Mutating a minibinder against a Sphingobacteriaceae RNA polymerase sigma-70 factor

Target, the sigma-70 factor: MGDYSTYTDQELLVLIKAEDYSAFNEIYHRHADALYGSAYNILRDRDSCRDVIQDIFIWLWQNRLHLNISNCRAYLLTAVKFKTANYIRDNKIGKGFFMELSTVELSSDDEENAIEVRQLSDFIKSLADQLPGRYGEIFRLSRYQQLSNKEIALQMGISEKTVENQMTIALKKIKEKLGPGSALMFFFL

Starting binder, 87 residues: MLTEEEKDEVDDVLFDGMMKILMKAQEELEEEEPLDKVENEEEIQLLLFKRIFKSYGKEIKEALKLMEEGKSAEEKKEGYKEIFKKV

This is the structural model for those sequences.
């Protein structure tokens, strides 16, 4: 029995093309908790989060022969945003996010756009670094160390429900500081 | 009015198209801006989102419009397939 825990995501994806279910299980276990946390920040419903993650991995398996993914975690986290946006399509946040992002004036000068993305990311990171108290610590653990709510709860000796509540507070505080340009906040949920 | 089963079928077609757009956006981004220099996964996700809307913003806008229309499940599924066939 091979121990796939030392394999890179790229090596696992190659094995998955050959219908290696153990490699598929390793990709799932490696990323599922982070995906769950991201989905839960949007959906706040455990069953819906489970469905989202299942749908993403079913799609991944079905399309395994055509995958060309360089950063698997970023790809899967972005996929959560797509799946949850569809789930909450009547929700103002999801609908507003896609409409605002589609109206962002991305000039033909791609270098300016890359600078704007980095500046916005740095600004959000600065806000997160300045968040006080327990909710600030929880947000930084979630976003910078990419810990699941379960992992954060264990590390801090608190309940998962407390982690969830503190994340809600943190997200609200960041949204308040971002103001009208908070559409990209959806991305950091 | 769509049934829950019809909503799921429509949503699956939309998701498939969006996942394929995401894969193409990542390929385009890698060609123009090697991601191995980007240390932060948040920056990578932001760059992917910007690329998606730069390259496929028209498709996204059309899909959002179709999502809000009171069309049948078959009309929505066919519309999404048409929107995303360019991808």
């Amino acid at each position: 029995m091979g121990d796939y825990s030392t394999y890179t995501d790229q090596e696992l994806l190659v094995l998955i093309k050959a219908e290696d279910y153990s490699a598929f299980n390793e990709i799932y276990h490696r990323h599922a908790d982070a995906l769950y946390g991201s989905a839960y920040n949007i959906l706040r419903d455990r069953d819906s989060c489970r469905d989202v993650i299942q749908d993403i991995f079913i799609w991944l398996w079905q399309n395994r022969l055509h995958l060309n993914i360089s950063n698997c975690r970023a790809y899967l986290l972005t996929a959560v945003k797509f799946k949850t946006a569809n789930y909450i399509r009547d929700n103002k946040i999801g609908k507003g996010f896609f409409m605002e992002l589609s109206t962002v004036e991305l000039s033909s000068d791609d270098e300016e756009n890359a600078i704007e993305v980095r500046q916005l990311s740095d600004f959000i990171k600065s806000l997160a670094d300045q968040l006080p108290g327990r909710y600030g610590e929880i947000f930084r653990l979630s976003r910078y160390q990419q810990l699941s709510n379960k992992e954060i709860a264990l590390q801090m000796g608190i309940s998962e429900k407390t982690v969830e509540n503190q994340m809600t507070i943190a997200l609200k505080k960041i949204k308040e500081k971002l103001g009208p340009g908070s559409a990209l906040m959806f991305f950091f949920l | 009015m769509l049934t829950e089963e019809e909503k799921d079928e429509v949503d699956d077609v939309l998701f498939d198209g969006m996942m394929k757009i995401l894969m193409k956006a990542q390929e385009e981004l890698e060609e123009e801006e090697p991601l191995d220099k980007v240390e932060n996964e948040e920056e990578i996700q932001l760059l992917l989102f910007k690329r998606i809307f730069k390259s496929y913003g028209k498709e996204i806008k059309e899909a959002l419009k179709l999502m809000e229309e009171g069309k049948s499940a078959e009309e929505k599924k066919e519309g999404y397939k048409e929107i995303f066939k360019k991808v």

Binder helix 1 lay along an aromatic surface formed by target Trp59, Tyr75 and Phe82, reaching the loop at Asn68 and Ser70. Helix 2 shared target Phe82 and extended to Leu101, Val117, Arg143 and Phe188. All structures and binding effects here were computed, not measured. Each round mutated the parent, meaning the best design so far.

Round 1 tried Glu42Asp+Glu43Val, replacing glutamates that formed salt bridges with target Arg143 and Arg118, respectively. Predicted binding was essentially unchanged, and the parent stayed. Asp42 kept its bridge, while Val43 packed against target Val117. That contact, and relief from repulsion by target Asp122, may have offset the lost charge pair.

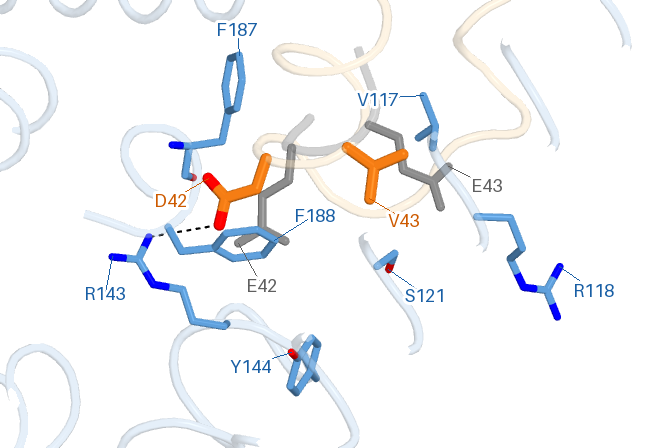
Glu42Asp+Glu43Val near target Val117, Arg118 and Arg143, with old side chains gray, new ones orange and target residues blue. In every panel, a dashed line is a polar contact in that particular model; the text goes by what most predictions agree on, which may be fewer bonds.

Round 2 made Leu22Tyr, where the leucine nestled among target Tyr75, Thr78 and Phe82. The variant was predicted to bind far worse. Tyrosine hydrogen-bonded to the Tyr75 backbone but lost Phe82, and binder Met19 lost its backbone hydrogen bond to Tyr75. The ring was probably too bulky here.

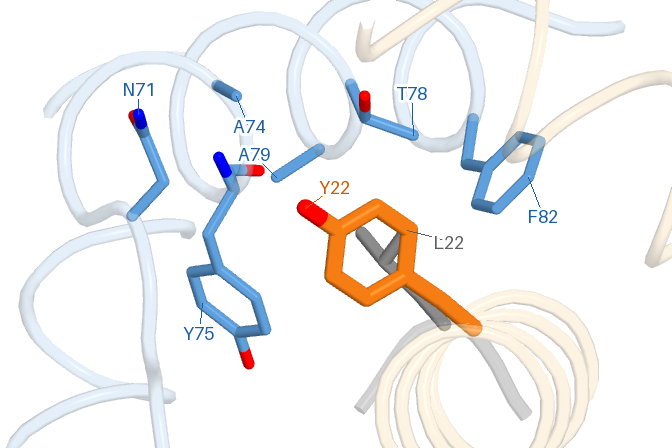
Leu22Tyr among target Tyr75, Thr78 and Phe82.

Round 3 combined Leu14Ile+Glu27Asp. Leu14 only grazed target Asn86, whereas Glu27 hydrogen-bonded to target Asn68. A large predicted loss followed. Ile14 had no lasting contact and Asp27 lost the bond, suggesting that the shorter acid could not reach its partner.

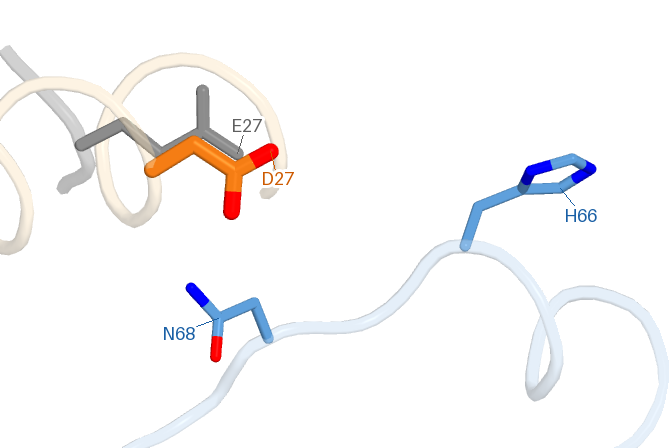
Glu27Asp beside target His66 and Asn68.

In round 4, Ile52Asn replaced a side chain resting on target Phe82. The modelled interaction got weaker. Asparagine scarcely reached the ring, and a small polar amide is likely a poor cover for an aromatic surface.

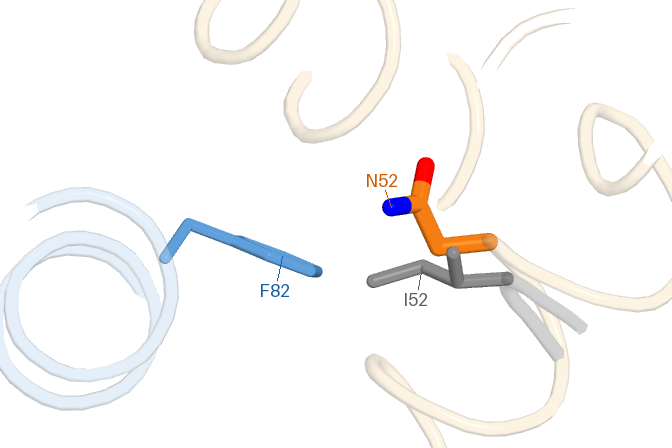
Ile52Asn next to target Phe82.

Round 5 tested Glu33Pro+Glu41Gln+Glu68Ser. Glu41 lay against target Arg73, while Glu33 and Glu68 brushed target Ala114 and Lys95. Predicted binding was greatly reduced. The binder could not be placed reliably, so contacts cannot explain the result or single out a mutation.

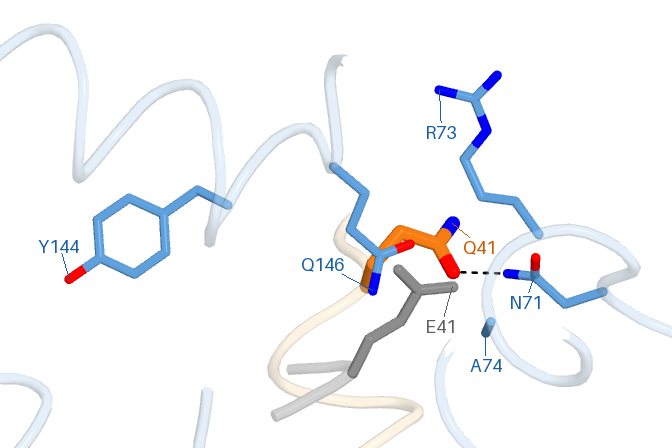
Glu41Gln with target Arg73, Ala74 and Gln146.

Round 6 brought Leu14Ile+Asp16Asn+Leu22Val. Leu14 skimmed target Asn86, Asp16 hydrogen-bonded to target Trp59, and Leu22 touched target Tyr75, Thr78 and Phe82. The variant matched the parent in silico and was not kept. Asn16 and Val22 preserved their contacts, so the charge at 16 and the extra carbon at 22 seemed dispensable. Ile14 again lacked a partner, and its tolerance here points toward Glu27Asp as the problem in round 3.

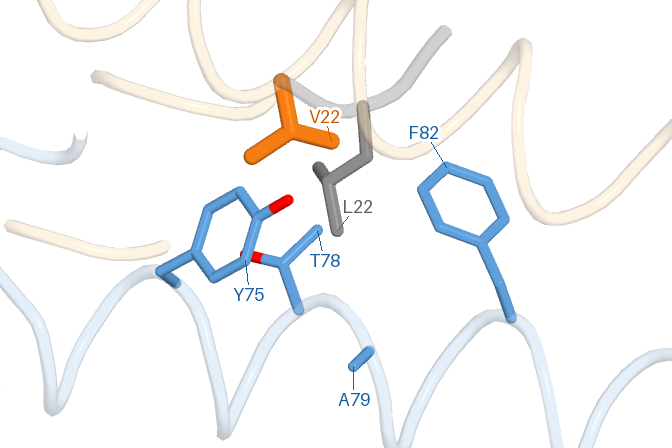
Leu22Val among target Tyr75, Thr78 and Phe82.

Round 7 was Leu46Ser+Lys54Gly. Leu46 sat against target Val117, Phe187 and Phe188, and Lys54 lightly touched target Asp110. This design was predicted to bind worse. Ser46 kept only a glancing contact with Val117, and Gly54 stayed marginal. Lost hydrophobic packing, a helix loosened by glycine, or both could account for it.

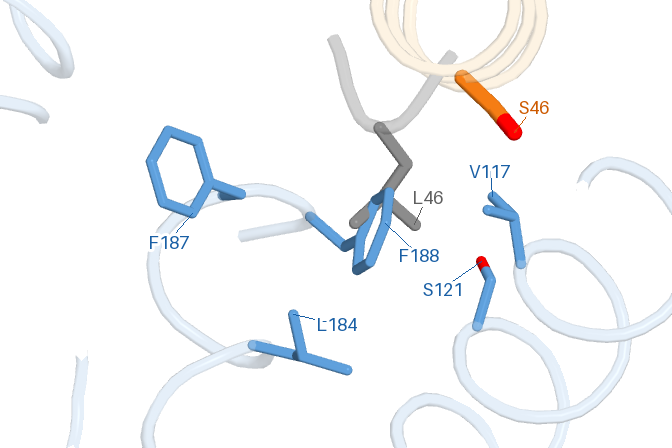
Leu46Ser facing target Val117, Phe187 and Phe188.

Round 8 introduced Glu42Trp+Leu64Ala. Glu42 paired with target Arg143 and touched Phe188, while Leu64 contacted target Phe98. Predicted binding improved, and this became the parent. Trp42 spread across target Ile124, Ala128, Phe139, Arg143, Tyr144 and Phe188, and Ala64 still reached Phe98. Burying the indole plausibly outweighed the lost salt bridge, although neither mutation was tested alone.

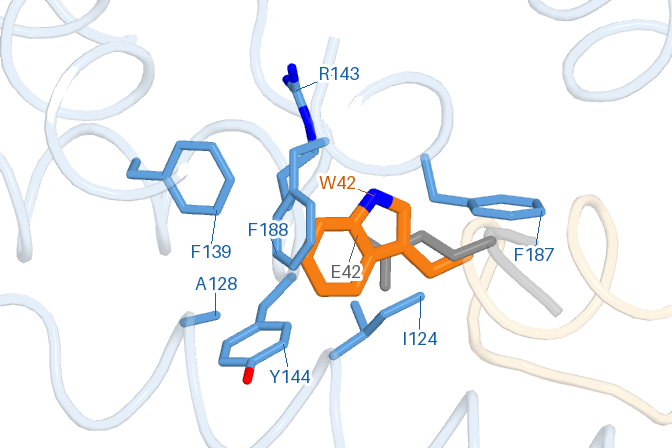
Glu42Trp with target Ile124, Phe139, Arg143, Tyr144 and Phe188.

Round 9 tried Glu39His+Glu41Phe+Phe49Tyr. Glu39 grazed target Gln146, Glu41 touched target Arg73 and Gln146, and Phe49 lay among target Thr78, Lys81, Phe82, Phe186 and Phe187. The variant underperformed in silico. His39 found no stable partner, Phe41 traded Gln146 for target Leu77, and Tyr49 left Lys81 and Phe82 for target Leu101. Burying a hydroxyl or removing an acid beside Arg73 may have been costly.

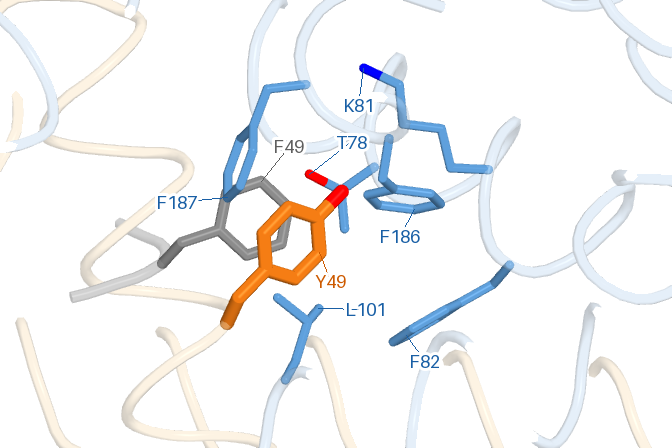
Phe49Tyr among target Thr78, Phe82, Leu101 and Phe187.

Round 10 made Met19Val+Met23Gln+Gln26His. Met19 contacted target Trp59, Tyr75 and Ala79, Met23 covered target Leu67, Asn68 and Tyr75, and Gln26 hydrogen-bonded to target Ser70 and Asn71. The predicted loss was large. No trustworthy arrangement of the complex emerged, so disruption of the helix 1 binding face is only a guess.

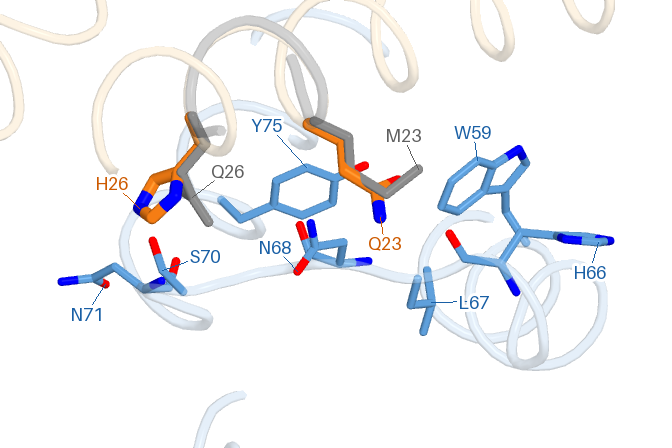
Gln26His+Met23Gln, overlaid on the parent's pose, near target Asn68, Ser70 and Tyr75.

In round 11, Phe53Gln replaced a ring lying against target Leu101 and Leu106. The modelled interaction got stronger, and the mutation was carried forward. Gln53 still touched Leu101 and added a hydrogen bond to the backbone of target Glu100. Satisfying that backbone group may have helped, though the binder also shifted and changed contacts elsewhere.

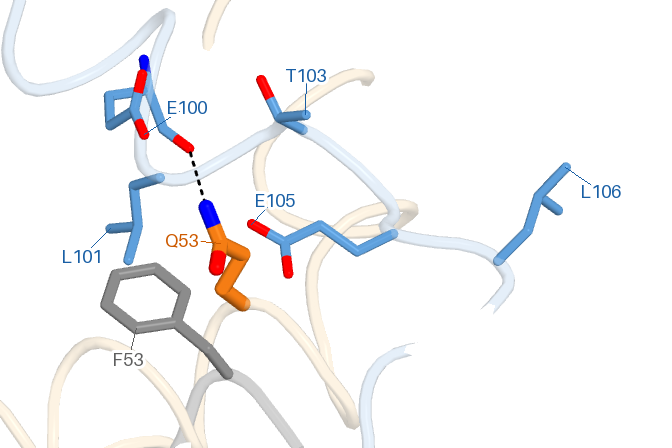
Phe53Gln beside target Glu100, Leu101 and Leu106.

Round 12 tested Glu43Ala. In this parent, Glu43 leaned on target Val117 and hydrogen-bonded to target Ser121. Predicted binding fell sharply. Alanine hardly reached Val117, and binder Met19 and Met23 lost contacts too. Since valine had been tolerated in an earlier parent, lost bulk may have mattered more than lost charge.

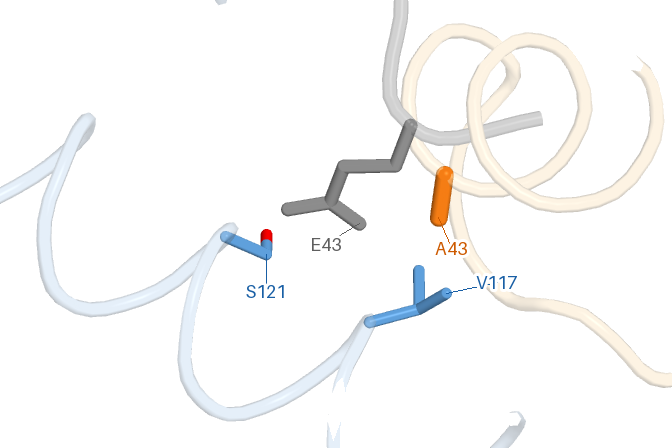
Glu43Ala opposite target Val117 and Ser121.

Round 13 put Leu14Trp at a position that only brushed target Asn86. Predicted binding stayed about level, and the parent was retained. Tryptophan reached target Phe82, Asn86 and Phe98, and the contacts do not explain why this extra packing brought no benefit.

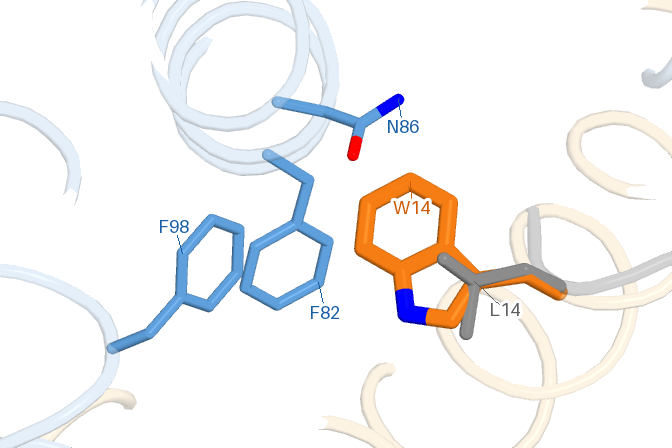
Leu14Trp near target Phe82, Asn86 and Phe98.

Round 14 combined Met19Tyr+Arg51Phe. Met19 sat among target Trp59, Tyr75 and Ala79, and Arg51 formed a salt bridge with target Asp110. The pair was predicted to bind much worse. Tyr19 lost Tyr75 and met target Lys83, binder Phe15 came away from target Ile56 and Trp59, and Phe51 had no steady partner. Crowding on helix 1 and the broken bridge are both plausible causes.

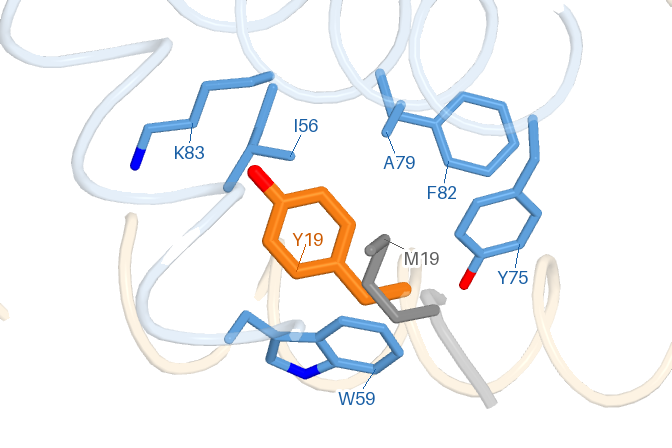
Met19Tyr among target Trp59, Tyr75, Ala79 and Lys83.

Round 15 was Met23Asn+Gln45Tyr+Glu68Trp. Met23 covered target Leu67, Asn68, Ile69 and Tyr75, Gln45 touched target Leu77 and Phe188, and Glu68 sat near the like charge of target Asp90. Predicted binding was reduced. Asn23 only hydrogen-bonded to Tyr75, while Tyr45 met target Leu77, Lys81 and Phe187, and Trp68 met target Arg89 and Lys95. The new aromatic contacts perhaps could not repay the lost methionine packing.

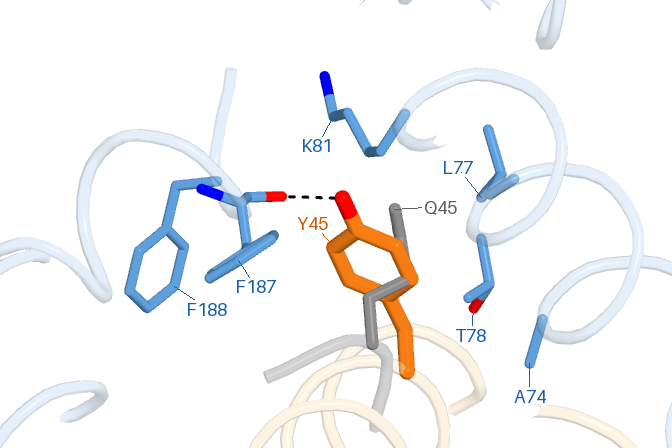
Gln45Tyr with target Leu77, Lys81 and Phe187.

Round 16 tried Glu33Asn+Lys50Val. Glu33 lay against the similarly charged target Asp110, and Lys50 touched target Asn113 and paired with Glu116. The modelled interaction weakened. Asn33 lost contact, and Val50 rested on target Leu106 and Asn113. Giving up the lysine's salt bridge may have cost more than easing the repulsion saved.

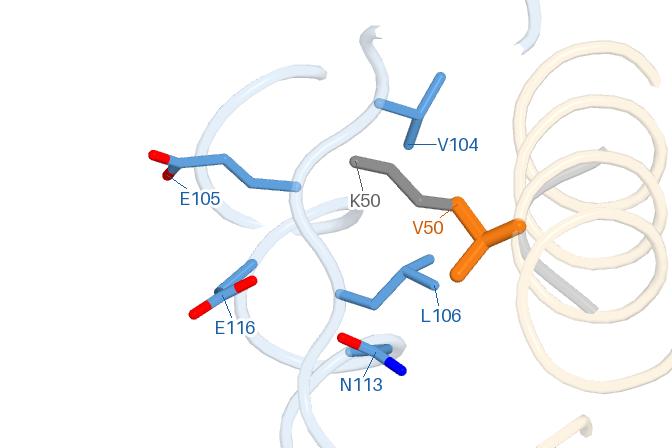
Lys50Val near target Leu106, Asn113 and Glu116.

Round 17 made Asn40Met+Gly57Thr. Asn40, in the binder's loop, touched target Tyr144, and Gly57 skimmed target Leu101, Ser102 and Val104. The variant heavily underperformed in silico. Met40 kept Tyr144 and Thr57 grazed target Leu106, but the binder moved and its Asp11 lost bonds to target Asn86 and Arg89. A branched side chain in place of glycine may have forced that shift.

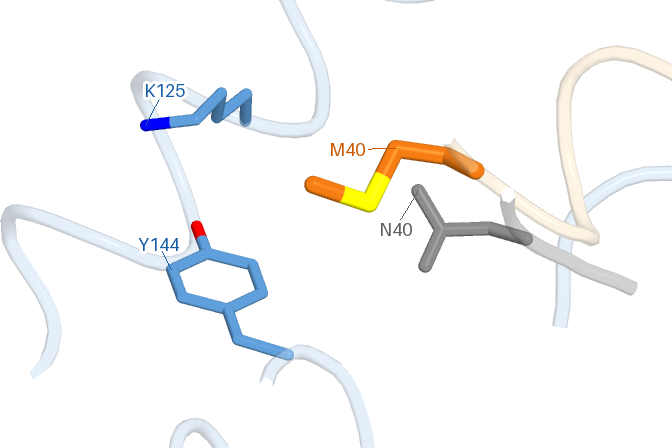
Asn40Met near target Lys125 and Tyr144, with the parent overlaid on the new pose.

Round 18 tested Glu30Gln+Val38Ile+Asn40Asp. Glu30 hydrogen-bonded to target Ser70, Val38 had no regular partner, and Asn40 touched target Tyr144. The result was a predicted gain, and all three were kept. Gln30 held and packed against Ser70, Ile38 stayed off the interface, and Asp40 hydrogen-bonded to target Ser121 and formed a salt bridge with Arg143. Binder Trp42 also gained contact with target Arg143 and Phe188. Giving Arg143 an acidic partner again likely helped, though Asn40Asp was not isolated.

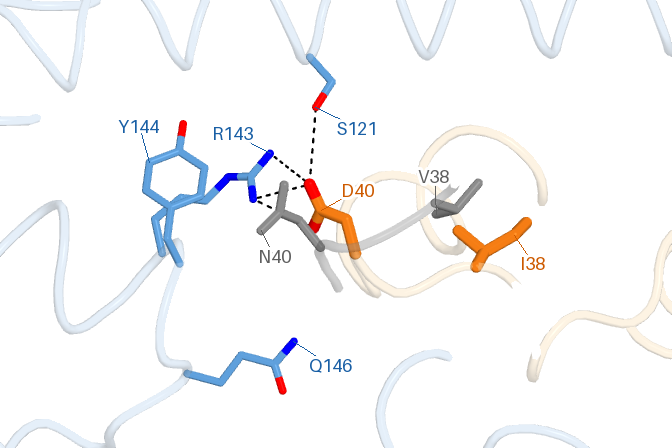
Asn40Asp+Val38Ile with target Ser121, Arg143 and Tyr144.

The round 18 design was the best overall, with a confidently modelled interface, and was predicted to bind far better than the start. It carried Glu30Gln+Val38Ile+Asn40Asp+Glu42Trp+Phe53Gln+Leu64Ala.

Final binder: MLTEEEKDEVDDVLFDGMMKILMKAQEELQEEEPLDKIEDEWEIQLLLFKRIQKSYGKEIKEAAKLMEEGKSAEEKKEGYKEIFKKV

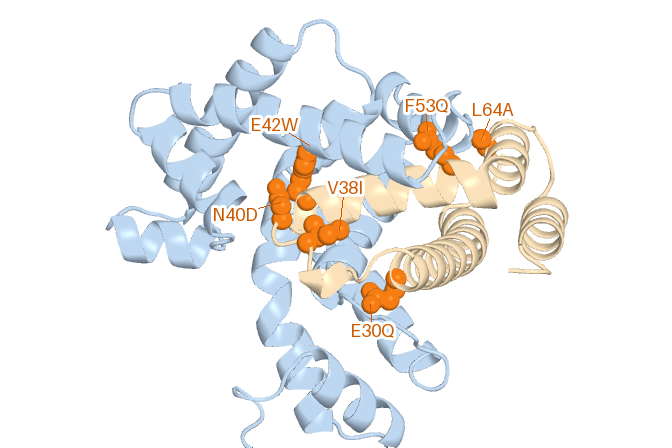
The final complex, with the target pale blue, the binder pale orange and side chains that differ from the start as orange spheres.

On binder helix 1, the predictions favored a hydrophobic face of Phe15, Met19, Leu22 and Met23 over target Trp59, Tyr75 and Phe82, with position 22 kept aliphatic. Beyond it, they favored long polar side chains at 26, 27 and 30, able to hydrogen-bond to the target loop from Asn68 to Asn71.

Around binder helix 2, they favored an acid at 40 and a large aromatic at 42 beside target Arg143, more bulk than alanine at 43, and hydrophobic residues at 46, 49 and 52. Glutamine suited position 53 beside the target Glu100 backbone, the only predicted gain traced to a single mutation. Basic residues at 50 and 51 complemented target Glu116 and Asp110.

The clearest things to avoid in the binder, each a predicted loss on its own, were tyrosine at 22, alanine at 43 and asparagine at 52. Combined mutations argued more tentatively against replacing the methionines at 19 and 23, shortening Glu27, removing the charges at 50 and 51, or enlarging Gly57.